Side-chain swaps in a nanobody against CGI121

The target was the EKC/KEOPS complex subunit CGI121 from Debaryomyces hansenii.

Target sequence: MVYEELKLAQFPNCTVLIFLFTGVDTPVLKQVKEQLISGNKDYDFCFLNPQHIISLEHLYSSIHKAVLNHEFGNMRAKTLNTEIIFNLSPINNIMDALKRFGVDEACPNLITIKVLPTSECNEIAFKDLNDHLLKILSTNDSHNPRLNNEIIFDSLVDLKKLKKVYKLNDAKFSKDESDLQGELTRLAIGACQLRGC

Starting nanobody, numbered sequentially along the chain: EVQLVESGGGVVQPGGSLRLSCAASGFTDNNTRMYWYRQAAGIERELIASINNNGLTKYADSVKGRFTISRDNSENTMYLQMNSLRAEDTGLYYCVKKVIVGSSENGLALVWGQGTLVTVSS

The two are predicted to dock like this:
Amino acid sequence: MVYEELKLAQFPNCTVLIFLFTGVDTPVLKQVKEQLISGNKDYDFCFLNPQHIISLEHLYSSIHKAVLNHEFGNMRAKTLNTEIIFNLSPINNIMDALKRFGVDEACPNLITIKVLPTSECNEIAFKDLNDHLLKILSTNDSHNPRLNNEIIFDSLVDLKKLKKVYKLNDAKFSKDESDLQGELTRLAIGACQLRGC
Amino acid sequence: EVQLVESGGGVVQPGGSLRLSCAASGFTDNNTRMYWYRQAAGIERELIASINNNGLTKYADSVKGRFTISRDNSENTMYLQMNSLRAEDTGLYYCVKKVIVGSSENGLALVWGQGTLVTVSS
């Protein structure tokens, strides 16, 4: 069972599970998009392509804001899953955010997020959830690695696309690779926080 | 079956050049960081260069300015251009690729090639 667990100190009744799947086949990605549109309850997850995500901190910032907006009745989107996607985008347009960060049939890597009541969280529930995801994504444990900053930076993000999305092509960055991920993280989060609503 | 196959090694005089190639096969959609290591007799393996999926490179001080790592993701091939070779560059040169594997641990492993021999001698 492989996932990142995010607990939000301000929202102890809410637990966030984050999964990474690699090598997801194009027909499966198309099916996920179709099932999301049809409102199939078996697909009630936040599905993200990771090409424009620079770090765990970037992702966590969007999740935290989505949960906050949900708890205070301030969501722009109709669902928490879509709110997470919207909070990743520097553009004040939900459909644009879904296009850029949602399921992309050309991207075989998929981040999957489930937000659960903490009272429903136990090892059996997590195993059932993981088994369910392996089934609907037609995959196995060898393609379900733990998400981390090294995998994101070295294998998942497309820096050229990310710089275009956040309008960072002219920005000057440290030549030290270990600093670059942090710099891009701060700029991406900052762009999302300054988004005109 | 995953494989890394190095080629391009040989004997060269000091000041000469060689171009090493590494062909990767059997890897799935895992476009990950790749490395060149070298090992001289009686010495530990030394990381000399790396390149990630976005083309970001790092070099050991001992080769900086003389060696250039590159990759062609469409061909699953990595290269090392070695210029201004010195006697101390003699050694076995390994291609190494990071892979993302599903596990309860860190989700990362290294795959090593067999190496190609570079000999710099007069």

All structures and binding outcomes here were computed, with no affinity measurements behind them.

Of the starting design and the N52->Y/I100->F variant, the better predicted binder was by far the starting design. Its N52 in CDR2 had rested against target D154, and its I100 in CDR3 against target P145 and I151. With two aromatic rings in their place, the binder could not be positioned reliably. Crowding was a plausible cause, though neither swap could be blamed alone.

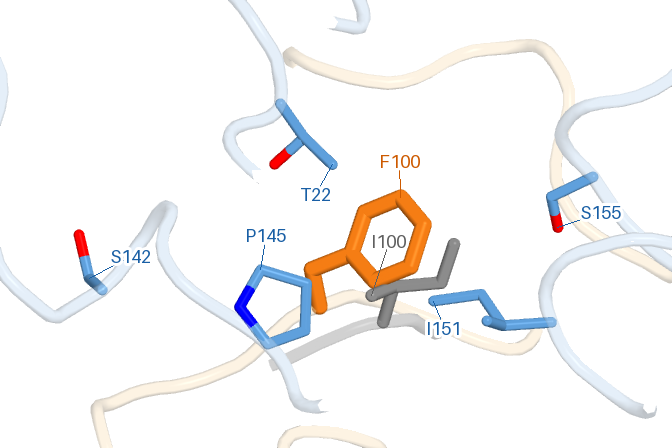
I100->F beside target S142, P145 and I151, with the old side chain gray, the new one orange and target residues blue. Here and below, any dashes link polar atoms that lie close in one sampled model; the text goes by what most predictions agree on, which may be fewer bonds.

In predicted binding, the K98->H variant was greatly improved, and it became the running best. K98 in CDR3 had formed salt bridges with target E150 and D154, whereas histidine only grazed E150. Meanwhile, binder N52 gained a hydrogen bond to D154, and binder N53 a backbone-to-backbone one. The shorter, largely neutral side chain may have freed D154 to pair with CDR2.

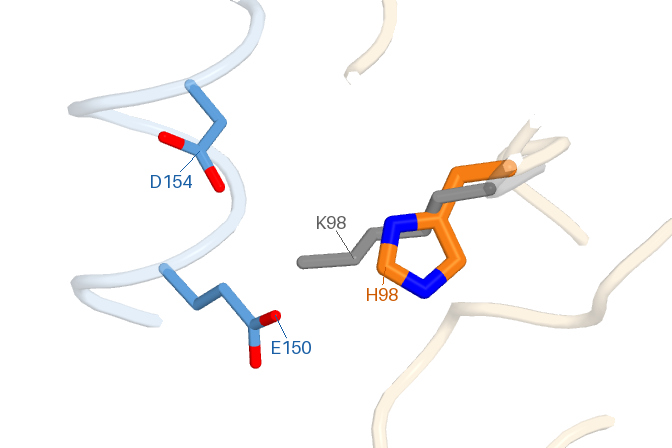
K98->H with target E150 and D154.

The G107->T swap was predicted to hurt binding badly. This CDR3 glycine had brushed target P145 and I151. Threonine packed against I151 and some contacts formed elsewhere, but binder N52 and N53 lost their hydrogen bonds to target D154. A branched side chain here probably shifted the binder at the expense of CDR2.

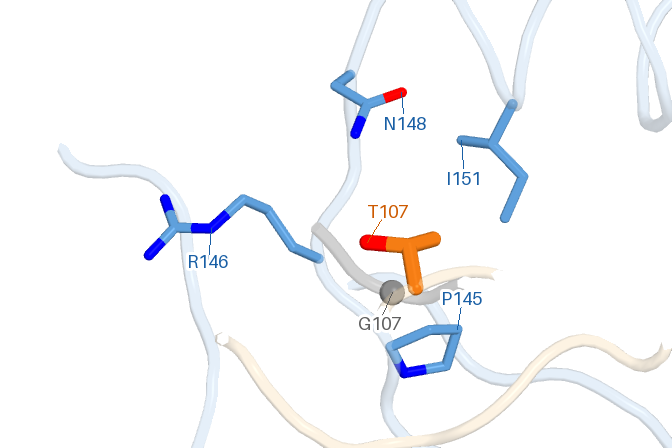
G107->T among target P145, R146, N148 and I151.

Between the running best and the D29->Y variant, the predictions strongly favored the running best. D29 in CDR1 had no lasting partner, while tyrosine packed against and hydrogen-bonded to target N109 and S155, the latter through its backbone. These added contacts did not explain the decline.

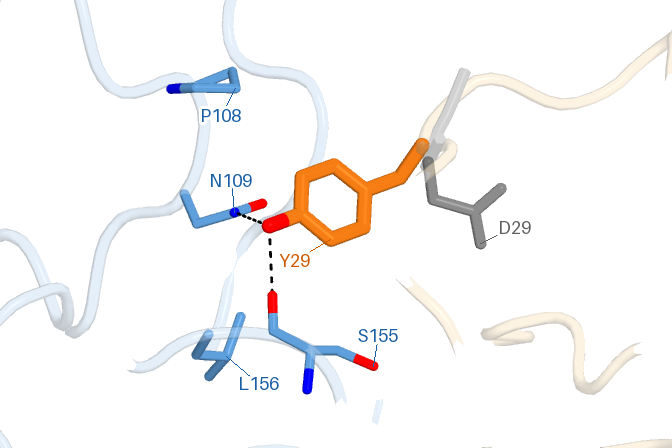
D29->Y near target P108, N109, S155 and L156.

Computed binding of the T57->S variant was essentially unchanged, and the swap was not kept. Both small hydroxyl side chains at this CDR2 position only skimmed target E177, suggesting that the methyl group mattered little. A new salt bridge from binder K58 to E177 brought no clear benefit.

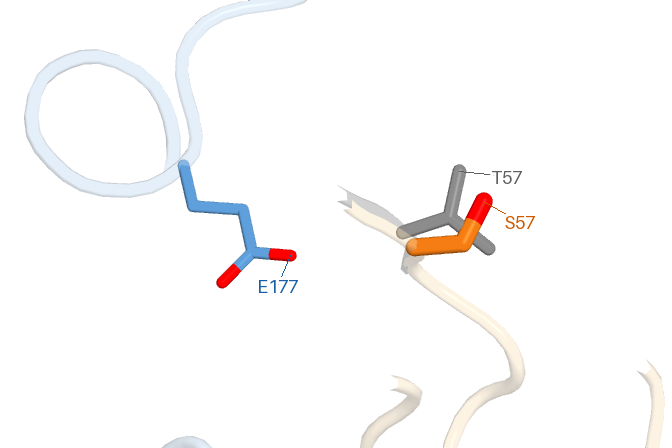
T57->S beside target E177.

The R33->S swap sharply weakened predicted binding. R33 in CDR1 had formed salt bridges with target D154 and E177. Serine hydrogen-bonded to D154, but the bridges disappeared, as did the bonds from binder N52 and N53 to D154. New links from binder N52 and K58 to E177 apparently could not replace a long, positive side chain spanning both acids.

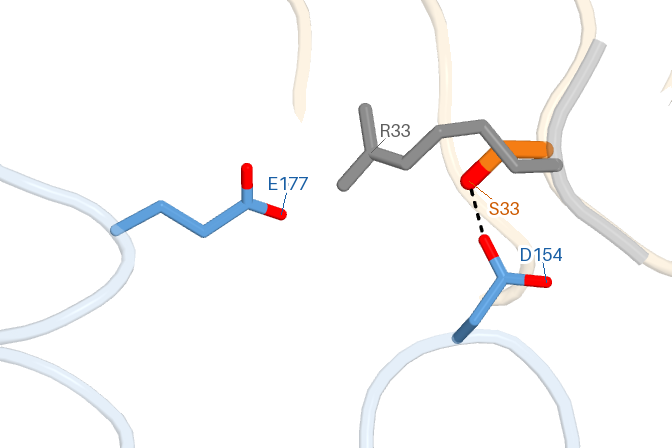
R33->S with target D154 and E177.

Of the running best and the R33->H/I100->L variant, the running best was expected to bind far better. No dependable binding arrangement emerged for the variant. Histidine lacked arginine's reach and steady charge for target D154 and E177, and leucine's different branching may have suited target P145 and I151 poorly, but the two effects could not be separated.

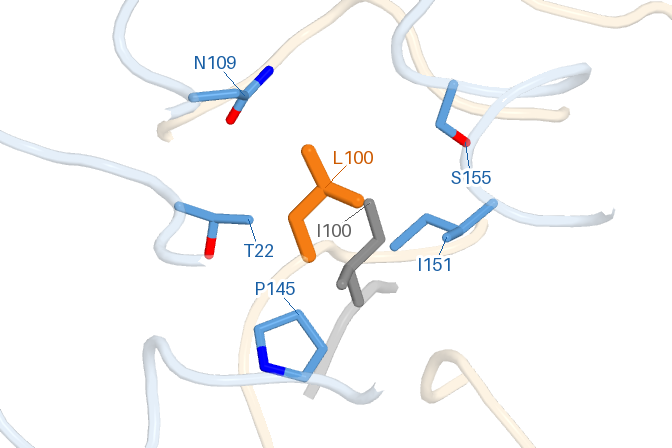
I100->L near target P145, I151 and S155.

In modelled binding, the L56->W/I100->Q variant was severely impaired. L56 in CDR2 had lain against target F153 and E177. Tryptophan added bulk there, while glutamine put a polar group where binder I100 had met a nonpolar patch. Either could have disrupted the fit, but the variant's placement was too uncertain to tell.

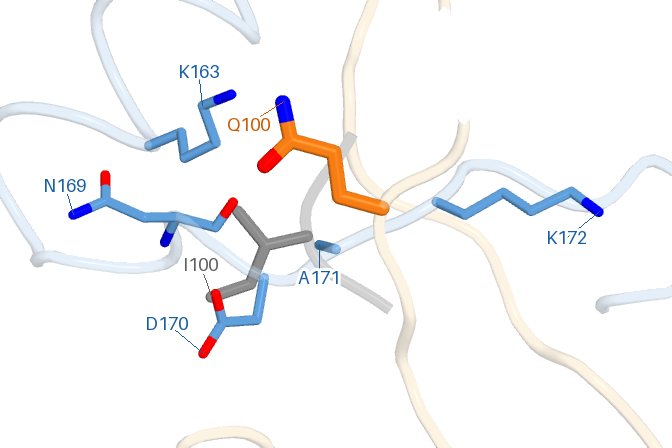
I100->Q, with the old binder overlaid on the new pose, near target K163, N169, D170 and K172.

The H98->K/G107->S swaps hurt predicted binding greatly. Lysine recovered its salt bridges to target E150 and D154, and serine hydrogen-bonded to the backbone of target R146. However, binder N52 lost its hold on D154, and binder R33 no longer packed against it. Earlier variants made both swaps suspect, so H98 and G107 stayed.

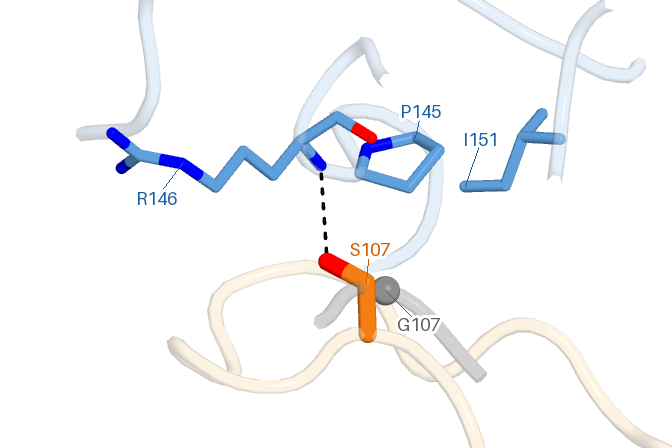
G107->S beside target P145, R146 and I151.

Between the running best and the D29->Y/T32->G variant, the better predicted binder was narrowly the variant, and both swaps were carried forward. Y29 now lay against target G23 and H143, a different site from the one it had found alone. T32 in CDR1 had lightly touched target D154 and S155, and glycine kept only the touch on S155. Since D29->Y alone had fared badly, the small, flexible glycine may have let the loop seat the ring more favorably.

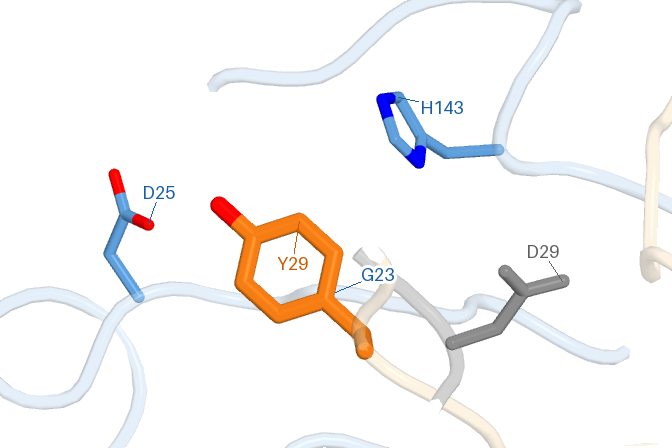
D29->Y near target G23, D25 and H143.

Predicted binding of the N30->G/H98->K variant was much impaired. Glycine removed the hydrogen bond from N30 in CDR1 to target N109, lysine formed a salt bridge with target E150, and binder Y29 slipped off target G23. Again a salt bridge from position 98 accompanied a poorer design, although the blame could have been shared.

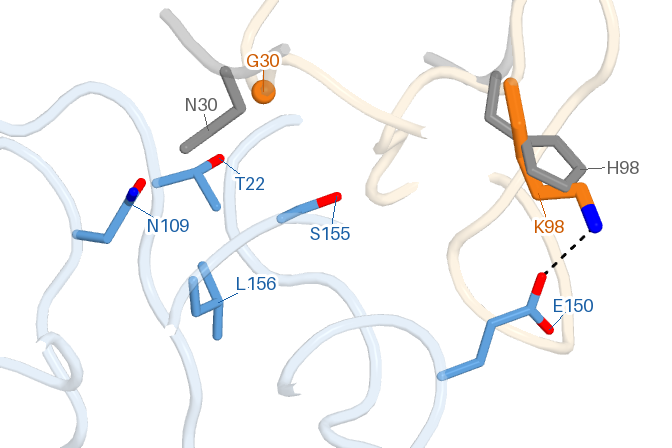
N30->G/H98->K with target N109, E150 and S155.

The K58->R swap was about neutral for computed binding and was not retained. Lysine at this CDR2 position had leaned on target E177. Arginine did the same and added a salt bridge, while binder L108 lost its packing against target E150. The gain and loss may have cancelled.

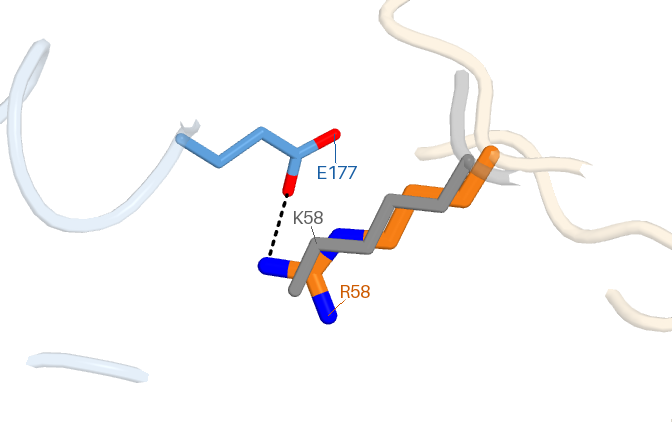
K58->R beside target E177.

Of the running best and the Y29->Q/Y35->H variant, the running best was the better predicted binder. Glutamine gave up the ring's packing against target G23 and H143 and scarcely reached target T22. Histidine at 35, also in CDR1, lost a faint contact with target E150. Losing Y29 looked the likelier cause, but neither swap was tested alone.

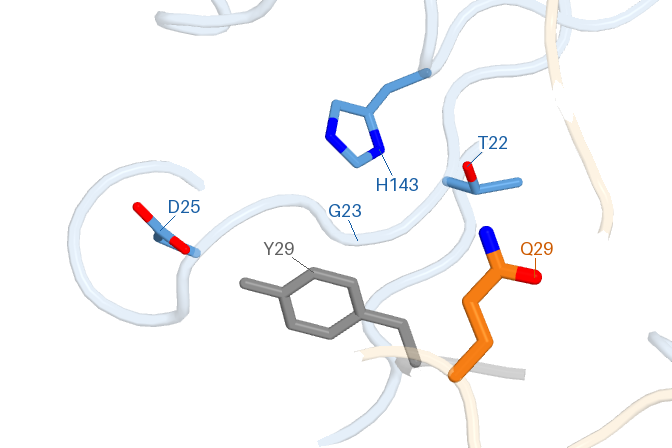
Y29->Q among target T22, G23, D25 and H143.

In modelled binding, the N30->G variant was impaired. The hydrogen bond to target N109 gave way to one from the glycine backbone to target S155, suggesting that the asparagine amide was useful or that glycine loosened the loop too much. The decline was smaller than with N30->G/H98->K, consistent with a separate cost for lysine.

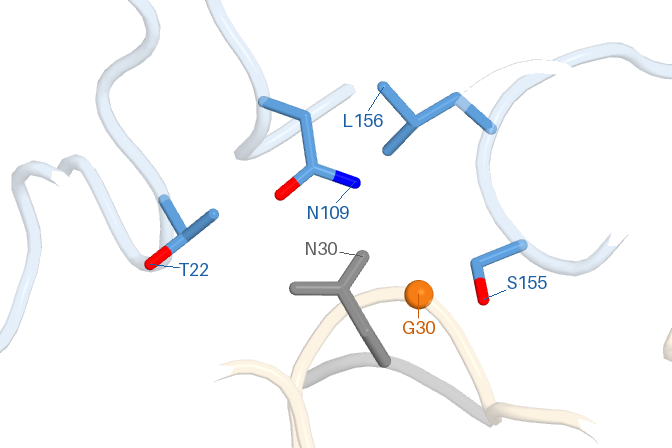
N30->G near target T22, N109, S155 and L156.

The T57->S/S103->T swaps helped predicted binding slightly, and both were kept. Position 57 still only skimmed target E177. In CDR3, S103 had lacked a stable contact, whereas threonine, with its extra methyl group, packed against target S142. Because T57->S had been neutral in an earlier background, T103 was the more probable contributor.

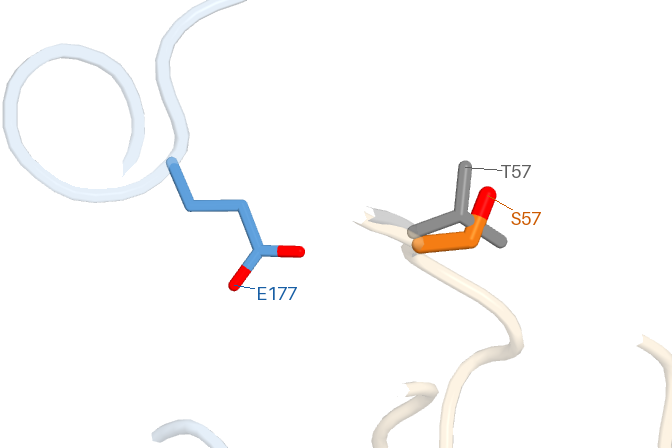
T57->S next to target E177.

The overall best design carried D29->Y/T32->G/T57->S/K98->H/S103->T. It was predicted to bind far better than the start, with a confidently modelled interface.

Its sequence: EVQLVESGGGVVQPGGSLRLSCAASGFTYNNGRMYWYRQAAGIERELIASINNNGLSKYADSVKGRFTISRDNSENTMYLQMNSLRAEDTGLYYCVKHVIVGTSENGLALVWGQGTLVTVSS

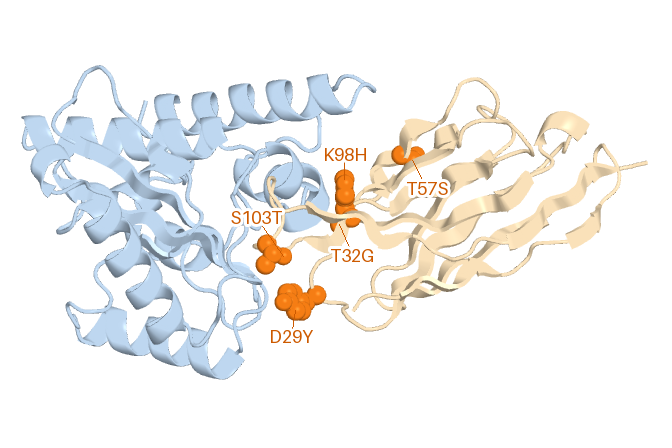
The whole final complex, with the target pale blue, the binder pale orange and side chains that differ from the start as orange spheres.

The predictions favored a binder organized around target D154 and E177. Long, positive R33 bridged both acids, binder N52 and N53 hydrogen-bonded to D154, and binder N54 bonded to the backbone of target V157 and L159. Medium-sized aliphatic side chains supplied the packing: L56 on target F153 and L159, I100 on target P145 and I151, and L108 on target E150 and I151. The backbones of binder G102 and N106 tied CDR3 to target S142 and N148.

Around that core, the predictions preferred histidine at binder position 98, glycine at 107 and asparagine at 30, with small gains from tyrosine at 29 paired with glycine at 32, and probably from threonine at 103. They disfavored lysine at 98, a shorter side chain at 33, and Y29 without G32. Large rings at 52 or 56 and replacements for I100 also fared badly, though only in paired swaps. Above all, the predictions argued against gaining contacts elsewhere at the cost of CDR2's hydrogen bonds to target D154.